Biochemist: The target is a bacterial DUF721 domain-containing protein, and the site is a mostly helical patch of its surface. The binder is a nanobody.

Target: MEKLNQSIKTLLNNHGLEKGVQQNTAVVVWDAVVGEKVSQNTKPISVEHGVITVSVSNPTWRQELLFKQQDIIKQLNNKLGKNTIKEIRFI

Starting binder: QVQLVESGGGLAQAGGSLRLSCAASGRTFSSYSMAWFRQPPGKEREFVAAGGDRGQPPYYADSVKGRFTISRDNAKNTVYLQMNSLKPEDTAVYYCAAISGIGYSHEDFYDYWGQGTQVTVSS

Here is the predicted structure of the unmutated complex.
Amino acid sequence: MEKLNQSIKTLLNNHGLEKGVQQNTAVVVWDAVVGEKVSQNTKPISVEHGVITVSVSNPTWRQELLFKQQDIIKQLNNKLGKNTIKEIRFI
Amino acid sequence: QVQLVESGGGLAQAGGSLRLSCAASGRTFSSYSMAWFRQPPGKEREFVAAGGDRGQPPYYADSVKGRFTISRDNAKNTVYLQMNSLKPEDTAVYYCAAISGIGYSHEDFYDYWGQGTQVTVSS
């Protein structure tokens, strides 16, 4: 919790790097949004142009996460404080 | 750790009602998404209801839509399942489950589980 909170504060302070830091922070907040079991079985790989790419090997989990995609995007953006993420791509 | 204790199970007649409770302890209740699952005799555990928390609307299995209602009292750290128009097919052990994060409809996603409460619906 403290580590994540510090990362968010750093993000808010660096105007010139804002987009890259926001995308990296989205990768970090993934764990907090999806929960412990999901975070241990998924891997956010990258964020580009508002699309977060997440590796998910289990087909059942991929289907459930696709079903929850809009809820996950909403919660990611709530923690980021901006509408940074527009789409999740599962690979 | 969070600990979950279900209560309110028992015997009901078809067409009747029961209200299940799940009391949570050990951590901040408001940071968890809660769900109900059930295991009918001789069958796999199945999703019943979730949501109504963390800004998510309630979501139900098709078999219980319109008859069951999930609700939450954050002051009492308790989630409820109001079960109306009960059918013999609703006979099962009912489980409360919790996750720190967004809620899901698949049991594999949940970190914490209660011990279950038996619901028996006679015809």
């Amino acid at each position: 919790m403290e580590k994540l909170n510090q990362s968010i504060k750093t993000l808010l302070n660096n105007h010139g790097l804002e987009k890259g830091v926001q995308q990296n922070t989205a990768v970090v907040v993934w764990d907090a949004v999806v929960g412990e079991k999901v975070s241990q079985n998924t891997k956010p790989i990258s964020v580009e142009h508002g699309v977060i790419t997440v590796s998910v090997s289990n087909p059942t989990w991929r289907q459930e996460l696709l079903f929850k995609q809009q809820d996950i995007i909403k919660q990611l953006n709530n923690k980021l404080g901006k509408n940074t993420i527009k789409e999740i791509r599962f690979i | 750790q969070v600990q979950l204790v279900e209560s309110g199970g028992g015997l009901a007649q078809a067409g009747g009602s029961l209200r299940l409770s799940c009391a949570a302890s050990g951590r901040t209740f408001s940071s968890y998404s809660m769900a109900w699952f059930r295991q009918p005799p001789g069958k796999e555990r199945e999703f019943v209801a979730a949501g109504g928390d963390r800004g998510q609307p309630p979501y139900y299995a098709d078999s219980v839509k319109g008859r069951f209602t999930i609700s939450r009292d954050n002051a009492k750290n308790t989630v409820y399942l109001q079960m109306n128009s009960l059918k013999p097919e609703d006979t099962a052990v009912y489980y409360c489950a919790a996750i720190s994060g967004i809620g899901y409809s698949h049991e594999d996603f949940y970190d914490y589980w209660g011990q279950g409460t038996q619901v028996t619906v006679s015809s």

Structural biologist: All the structures and outcomes here are computed predictions, judged at the interface rather than measured. Numbering is sequential along each chain, not an antibody scheme.

The site centres on target residues 32–38 and 60–75, which the binder meets mainly through CDR3. Binder Y104 lies against target V34, V38, E64, L65 and K68 and hydrogen-bonds to the V34 backbone. Binder I102 pairs backbones with target V33, while S105 hydrogen-bonds to target E64.

Biochemist: Taking that binder as the current lead, how does Q56K+I102V+S105D+D108Y look for binding?

Structural biologist: Poor; predicted binding deteriorates sharply, and no reliable pose emerges. In the lead, Q56 hydrogen-bonds to target K68, I102 rests against target K68 and I72, and D108 against target W61. S105D would put a negative charge beside target E64, which may repel it, but any of the four mutations could contribute.

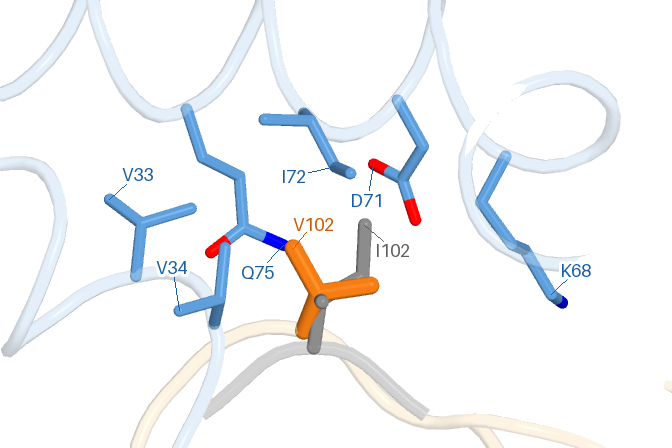
I102V is shown near target V33, K68 and I72, with the old side chain gray, the new one orange and target residues blue. Each close-up shows one of several predicted models, with close polar atoms joined by dashes; the text follows the consensus of the predictions, so the two can differ.

Biochemist: Does G103P+F109L disrupt the binder's association with the target?

Structural biologist: No, it is predicted to promote association, and this becomes the current lead. P103 keeps glycine's backbone hydrogen bond to target K68. L109 still meets target V38, W61 and E64, though no longer L65. Binder D108 gains a backbone hydrogen bond to target K37, while binder R54 loses one to target Q75 and nears the like-charged target K79. Proline may stiffen the loop and leucine may let it settle differently, but their effects aren't separated.

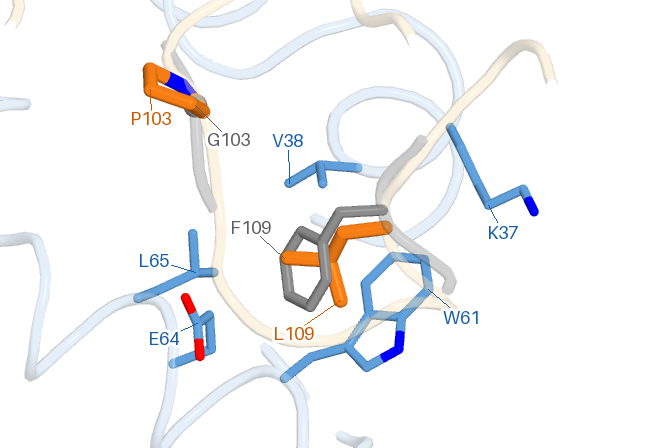
F109L and G103P are shown with target K37, V38, W61, E64 and L65.

Biochemist: Is S100P+P103L+Y110F+D111S a neutral change as far as binding goes?

Structural biologist: No, it's predicted to be highly detrimental, leaving no trustworthy binding arrangement. The lead's S100 only grazes the target, but P103 hydrogen-bonds to target K68, and Y110 and D111 to target K37, all through backbone atoms. Removing one proline and adding another could reshape the loop that aligns those bonds.

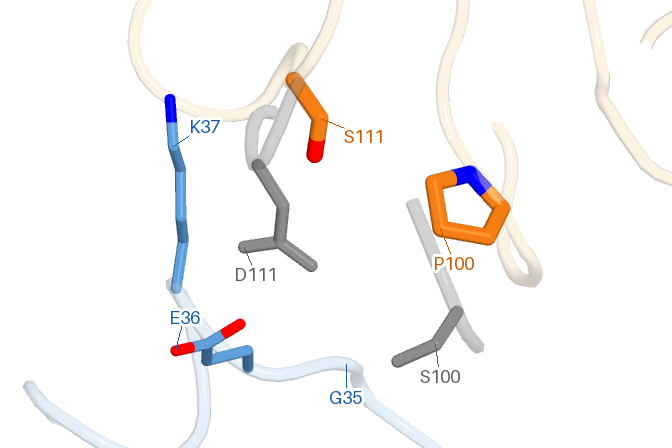
D111S and S100P are shown beside target G35, E36 and K37.

Biochemist: Will Q56Y+I102Y let the binder engage the target more strongly?

Structural biologist: No, less strongly in the model. Binder Y56 rests on target Q75, which glutamine only brushed. Y102 gains a hydrogen bond to target D71 but gives up isoleucine's contact with target I72, and P103 loses its bond to target K68. The new contacts may not repay the cost of fitting two bulky rings.

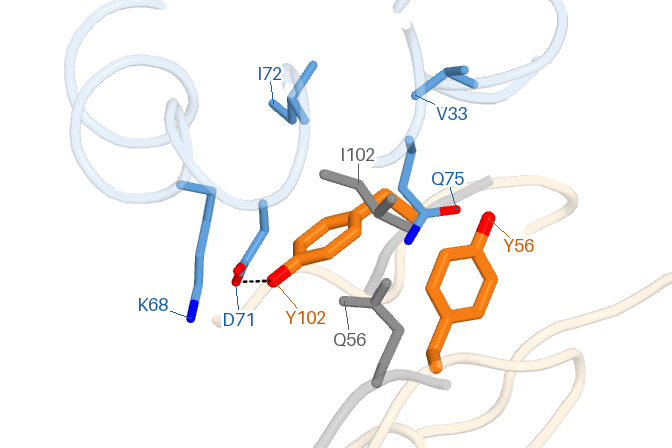
I102Y and Q56Y are shown with target K68, D71, I72 and Q75.

Biochemist: True or false: P103I+L109V strengthens binding to the target.

Structural biologist: False; predicted binding gets weaker. I103 retains the backbone bond to target K68, but neighbouring I102 loses its backbone pairing with target V33. V109 touches target K37 and W61, where leucine reached V38, W61 and E64. Valine may be too short, and losing proline may loosen the loop.

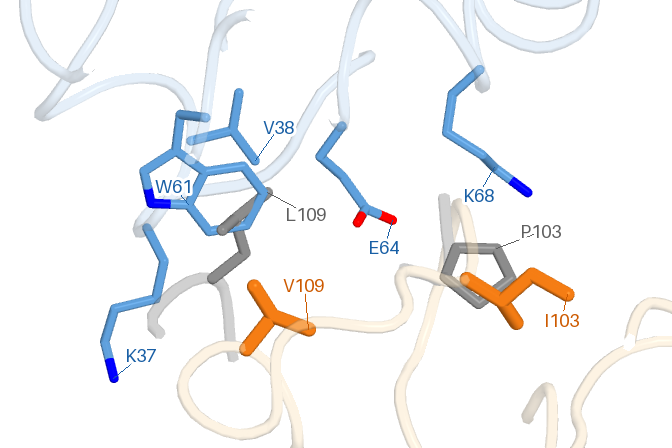
L109V and P103I are shown with target K37, V38, W61, E64 and K68.

Biochemist: True or false: relative to the current lead, S31R+G55E+Q56N+S100T would favor binding.

Structural biologist: True, according to the prediction, so this is now the current lead. Two glancing contacts become hydrogen bonds: binder N56 to target Q75, and T100 to the backbone of target E36. The shorter amide and the branched threonine may position their polar groups better. Binder R31 makes no stable contact and binder E55 just skims target Q75, so the new bonds are the likelier explanation, although D111 loses its bond to the target K37 backbone.

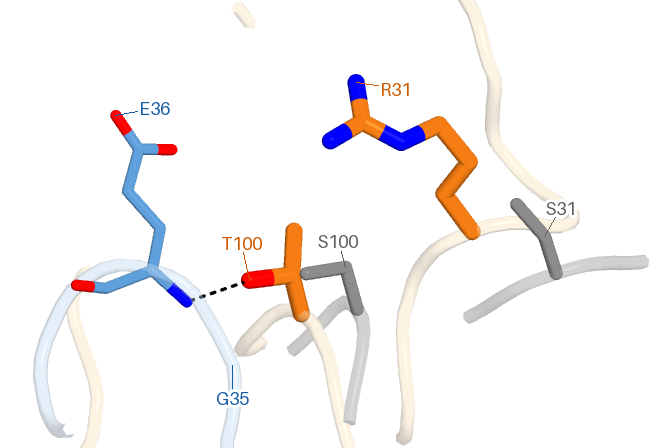
S100T and S31R are shown with target G35 and E36.

Biochemist: How does S105T+D108W look for binding?

Structural biologist: Poor; modelled binding deteriorates. T105 preserves serine's hydrogen bonds to target E64, and W108 keeps the backbone bond to target K37 while spreading over target T60 and W61. However, H106 loses its packing against target T60, Y104 against target L65, and L109 against target V38. The large indole may gain its contacts by displacing its neighbours.

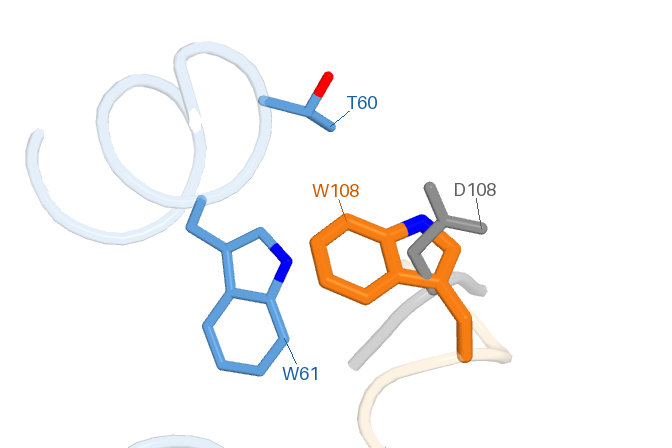
D108W is shown beside target T60 and W61.

Biochemist: Does Y59L+G101S+L109V disrupt association with the target?

Structural biologist: Yes, association is expected to suffer. Binder position 59 hardly reaches target K68 either way. S101 presses against target V34, which glycine only brushed, while T100 loses its bond to target E36. V109 again trades target V38 and E64 for K37, supporting the idea that valine lacks reach.

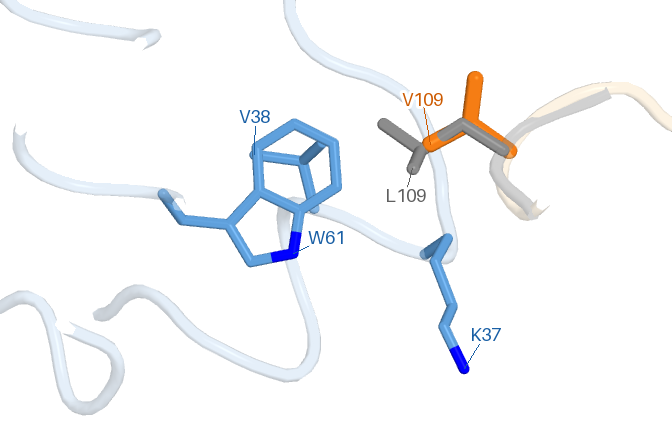
L109V is shown near target K37, V38 and W61, with the old binder laid onto the new pose.

Biochemist: Is N56D+D108Q+Y110A neutral for binding?

Structural biologist: No, it's computed to be very detrimental, and the binder can't be placed with confidence. In the lead, N56 hydrogen-bonds to target Q75, and D108 and Y110 make backbone bonds to target K37. Aspartate lacks asparagine's hydrogen-bond donor, glutamine removes a negative charge near that lysine, and alanine removes a ring that may support the loop. Which matters most is unclear.

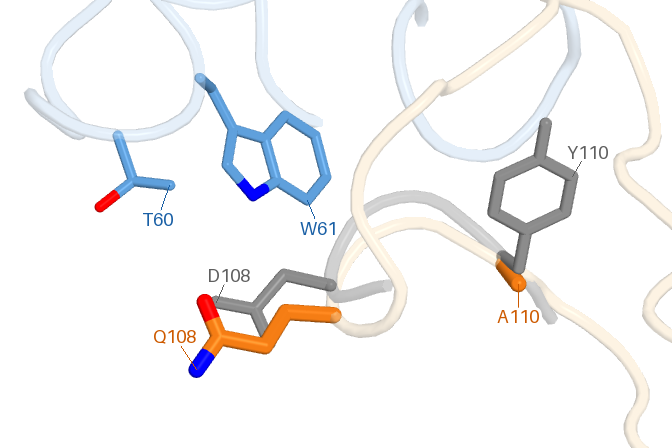
D108Q and Y110A are shown near target T60 and W61, with the variant laid onto the earlier design's pose.

Biochemist: Will G101F+Y104T let the binder engage more strongly?

Structural biologist: No, far less strongly by prediction, with no dependable pose. Threonine is probably too short to replace Y104, which spans target V38, E64, L65 and K68 and bonds to the V34 backbone. Phenylalanine may also crowd the spot where G101 skirts target residues 32–35.

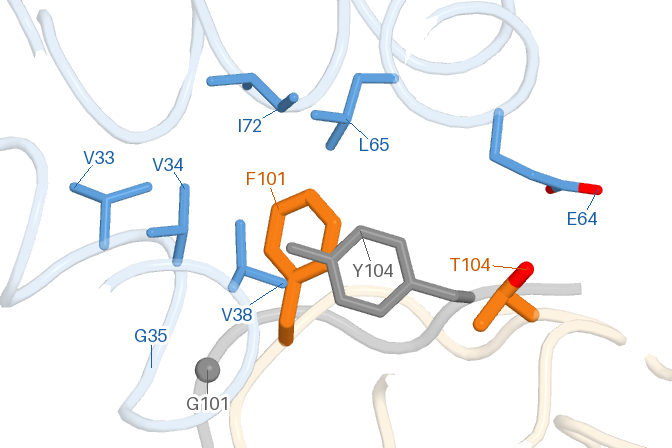
G101F and Y104T are shown with target V33, V34, G35, V38, E64 and L65.

Biochemist: True or false: I102L+Y104F+Y110I strengthens binding.

Structural biologist: False; predicted binding gets much weaker, and the new contacts can't be read reliably. Phenylalanine keeps Y104's ring but lacks the hydroxyl that bonds to target V34. Leucine changes the shape that I102 presents to target V33, K68 and I72, and replacing Y110 might shift its backbone bond to target K37. The missing hydroxyl is a plausible cause, but it isn't isolated.

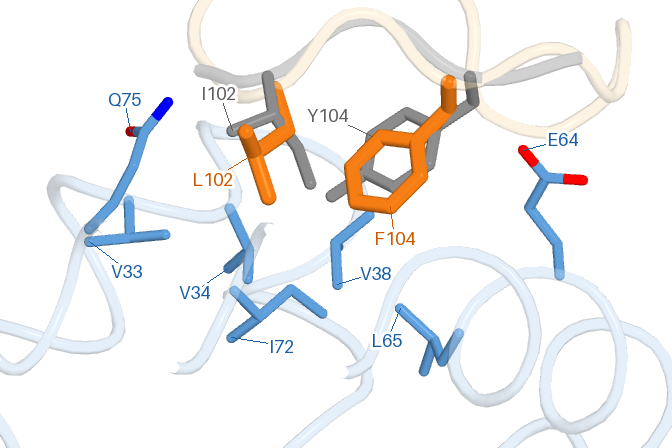
Y104F and I102L are shown with target V33, V34, V38, L65 and I72.

Biochemist: True or false: relative to the current lead, N56H+P103D would favor binding.

Structural biologist: False; it is predicted to disfavor binding. D103 keeps the backbone bond to target K68 and adds a salt bridge with it. But binder H56 loses asparagine's bond to target Q75, which binder E55 picks up, and T100 loses its bond to target E36. A salt bridge must compete with water, and it may not compensate for proline's restraint on the loop.

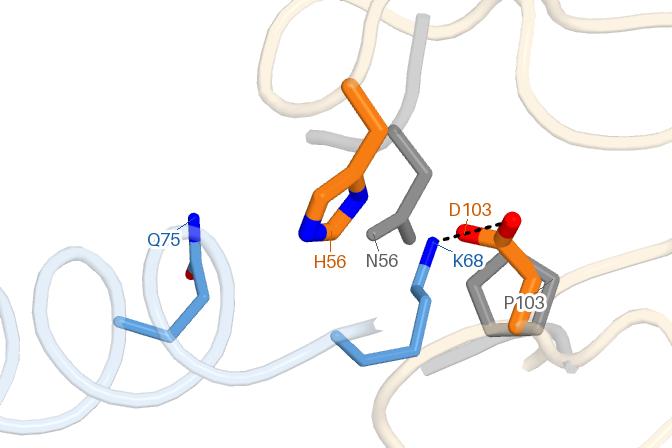
P103D and N56H are shown with target K68 and Q75.

Biochemist: How does I99V+Y104S+S105A+Y110F look for binding?

Structural biologist: Very poor; computed binding falls steeply, and no convincing complex forms. Serine can't fill Y104's space between target V38 and L65, and alanine lacks the hydroxyl that S105 offers target E64. Those losses may matter more than trimming I99, which only grazes target K37. Y110 bonds to that lysine through its backbone, so the contacts don't reveal what Y110F contributes.

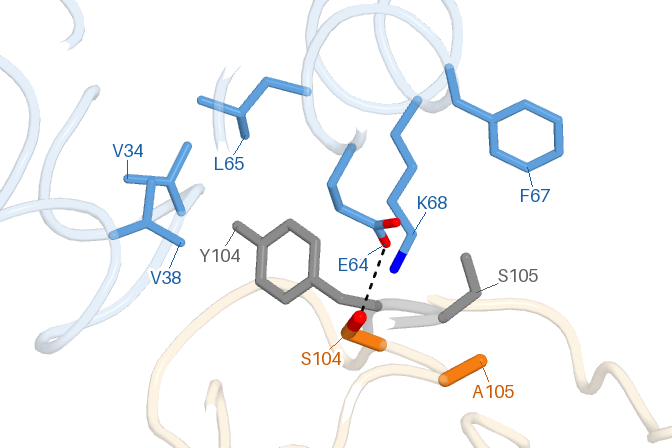
Y104S and S105A are shown with target V34, V38, E64, L65 and K68.

Biochemist: Does I99V+G101P+S105G+Y110G disrupt association?

Structural biologist: Yes, severely in the prediction, which settles on no credible pose. I99 and G101 touch the target only lightly in the lead, but proline at 101 would restrict the backbone beside target V34. The glycines remove S105's side-chain bond to target E64 and may loosen the backbone that position 110 presents to target K37.

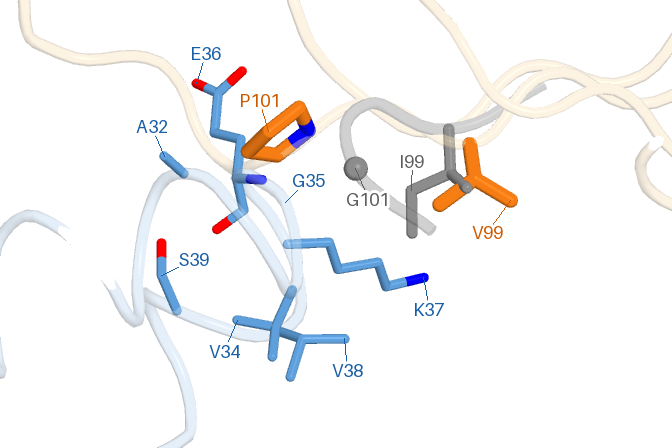
G101P and I99V are shown near target V34, G35, E36 and K37, with the variant laid onto the earlier design's pose.

Biochemist: Is G52P+Y104W+L109F a neutral change?

Structural biologist: No, it's strongly detrimental to modelled binding. W104 packs broadly, even reaching target I72, but loses tyrosine's bond to the target V34 backbone. Hydrogen bonds from binder N56, T100 and D108 disappear too. F109 meets the same target residues as leucine, and binder position 52 has no lasting contact before or after, though proline could bend CDR2. Extra bulk seems a poor substitute for those bonds.

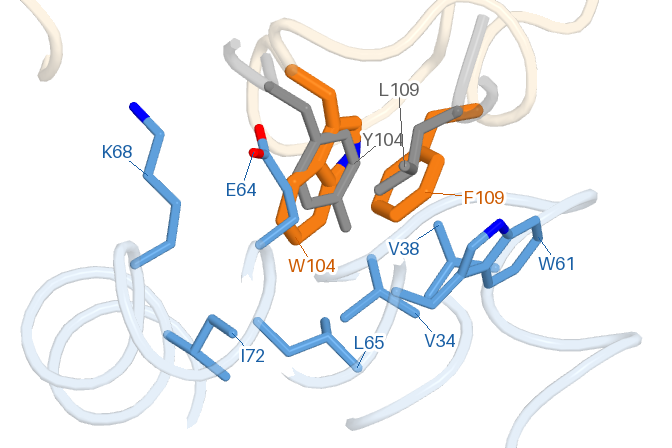
Y104W and L109F are shown with target V34, V38, W61, E64 and I72.

Biochemist: Will D53T+R54E+I99T let the binder engage the target more strongly?

Structural biologist: Yes, more strongly as predicted, making this the current lead. Binder positions 53 and 54 make no persistent target contact before or after, and T99 gives up isoleucine's faint touch on target K37. The contacts don't explain the gain.

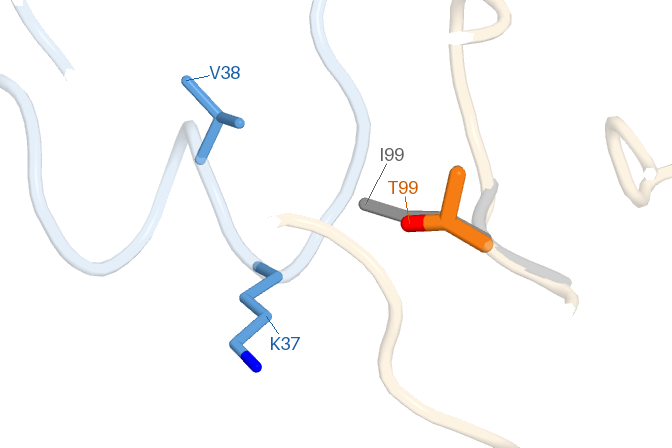
I99T is shown with target K37 and V38.

Biochemist: Which design comes out best overall?

Structural biologist: That one, carrying S31R+D53T+R54E+G55E+Q56N+I99T+S100T+G103P+F109L. Its predicted binding is far better than the starting binder's, with moderate confidence in the modelled interface.

Final binder: QVQLVESGGGLAQAGGSLRLSCAASGRTFSRYSMAWFRQPPGKEREFVAAGGTEENPPYYADSVKGRFTISRDNAKNTVYLQMNSLKPEDTAVYYCAATTGIPYSHEDLYDYWGQGTQVTVSS

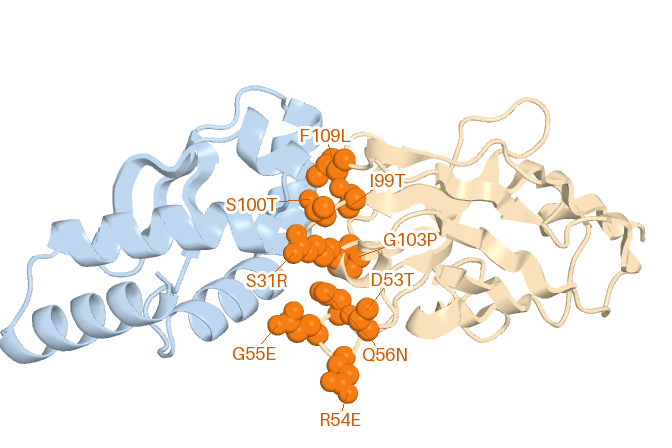
The whole final complex is shown with the target pale blue, the binder pale orange and the side chains that differ from the start as orange spheres.

Biochemist: So what does this target want from a binder?

Structural biologist: The mutations always come in groups, so preferences at single positions are inferences. The predictions favor a CDR3 built around tyrosine at 104, with its ring against target V38 and L65 and its hydroxyl on the V34 backbone. They favor isoleucine at 102 against target V33, K68 and I72, and leucine at 109 against target V38, W61 and E64, with glycine at 101 and proline at 103 probably shaping the loop.

Around that core they favor small polar side chains: threonine at 100 for the target E36 backbone, serine at 105 for target E64, and asparagine at binder position 56 for target Q75. Binder H106 covers target T60 and E64. Target K37 is held by backbone bonds from binder D108 and Y110 and a salt bridge from D111.

The predictions disfavor every design that replaces Y104, S105 or Y110, shortens 109 to valine, or puts an aromatic ring at 101, 102 or 108. They favor preserving the loop's hydrogen bonds and close fit over adding bulk or a salt bridge at their expense.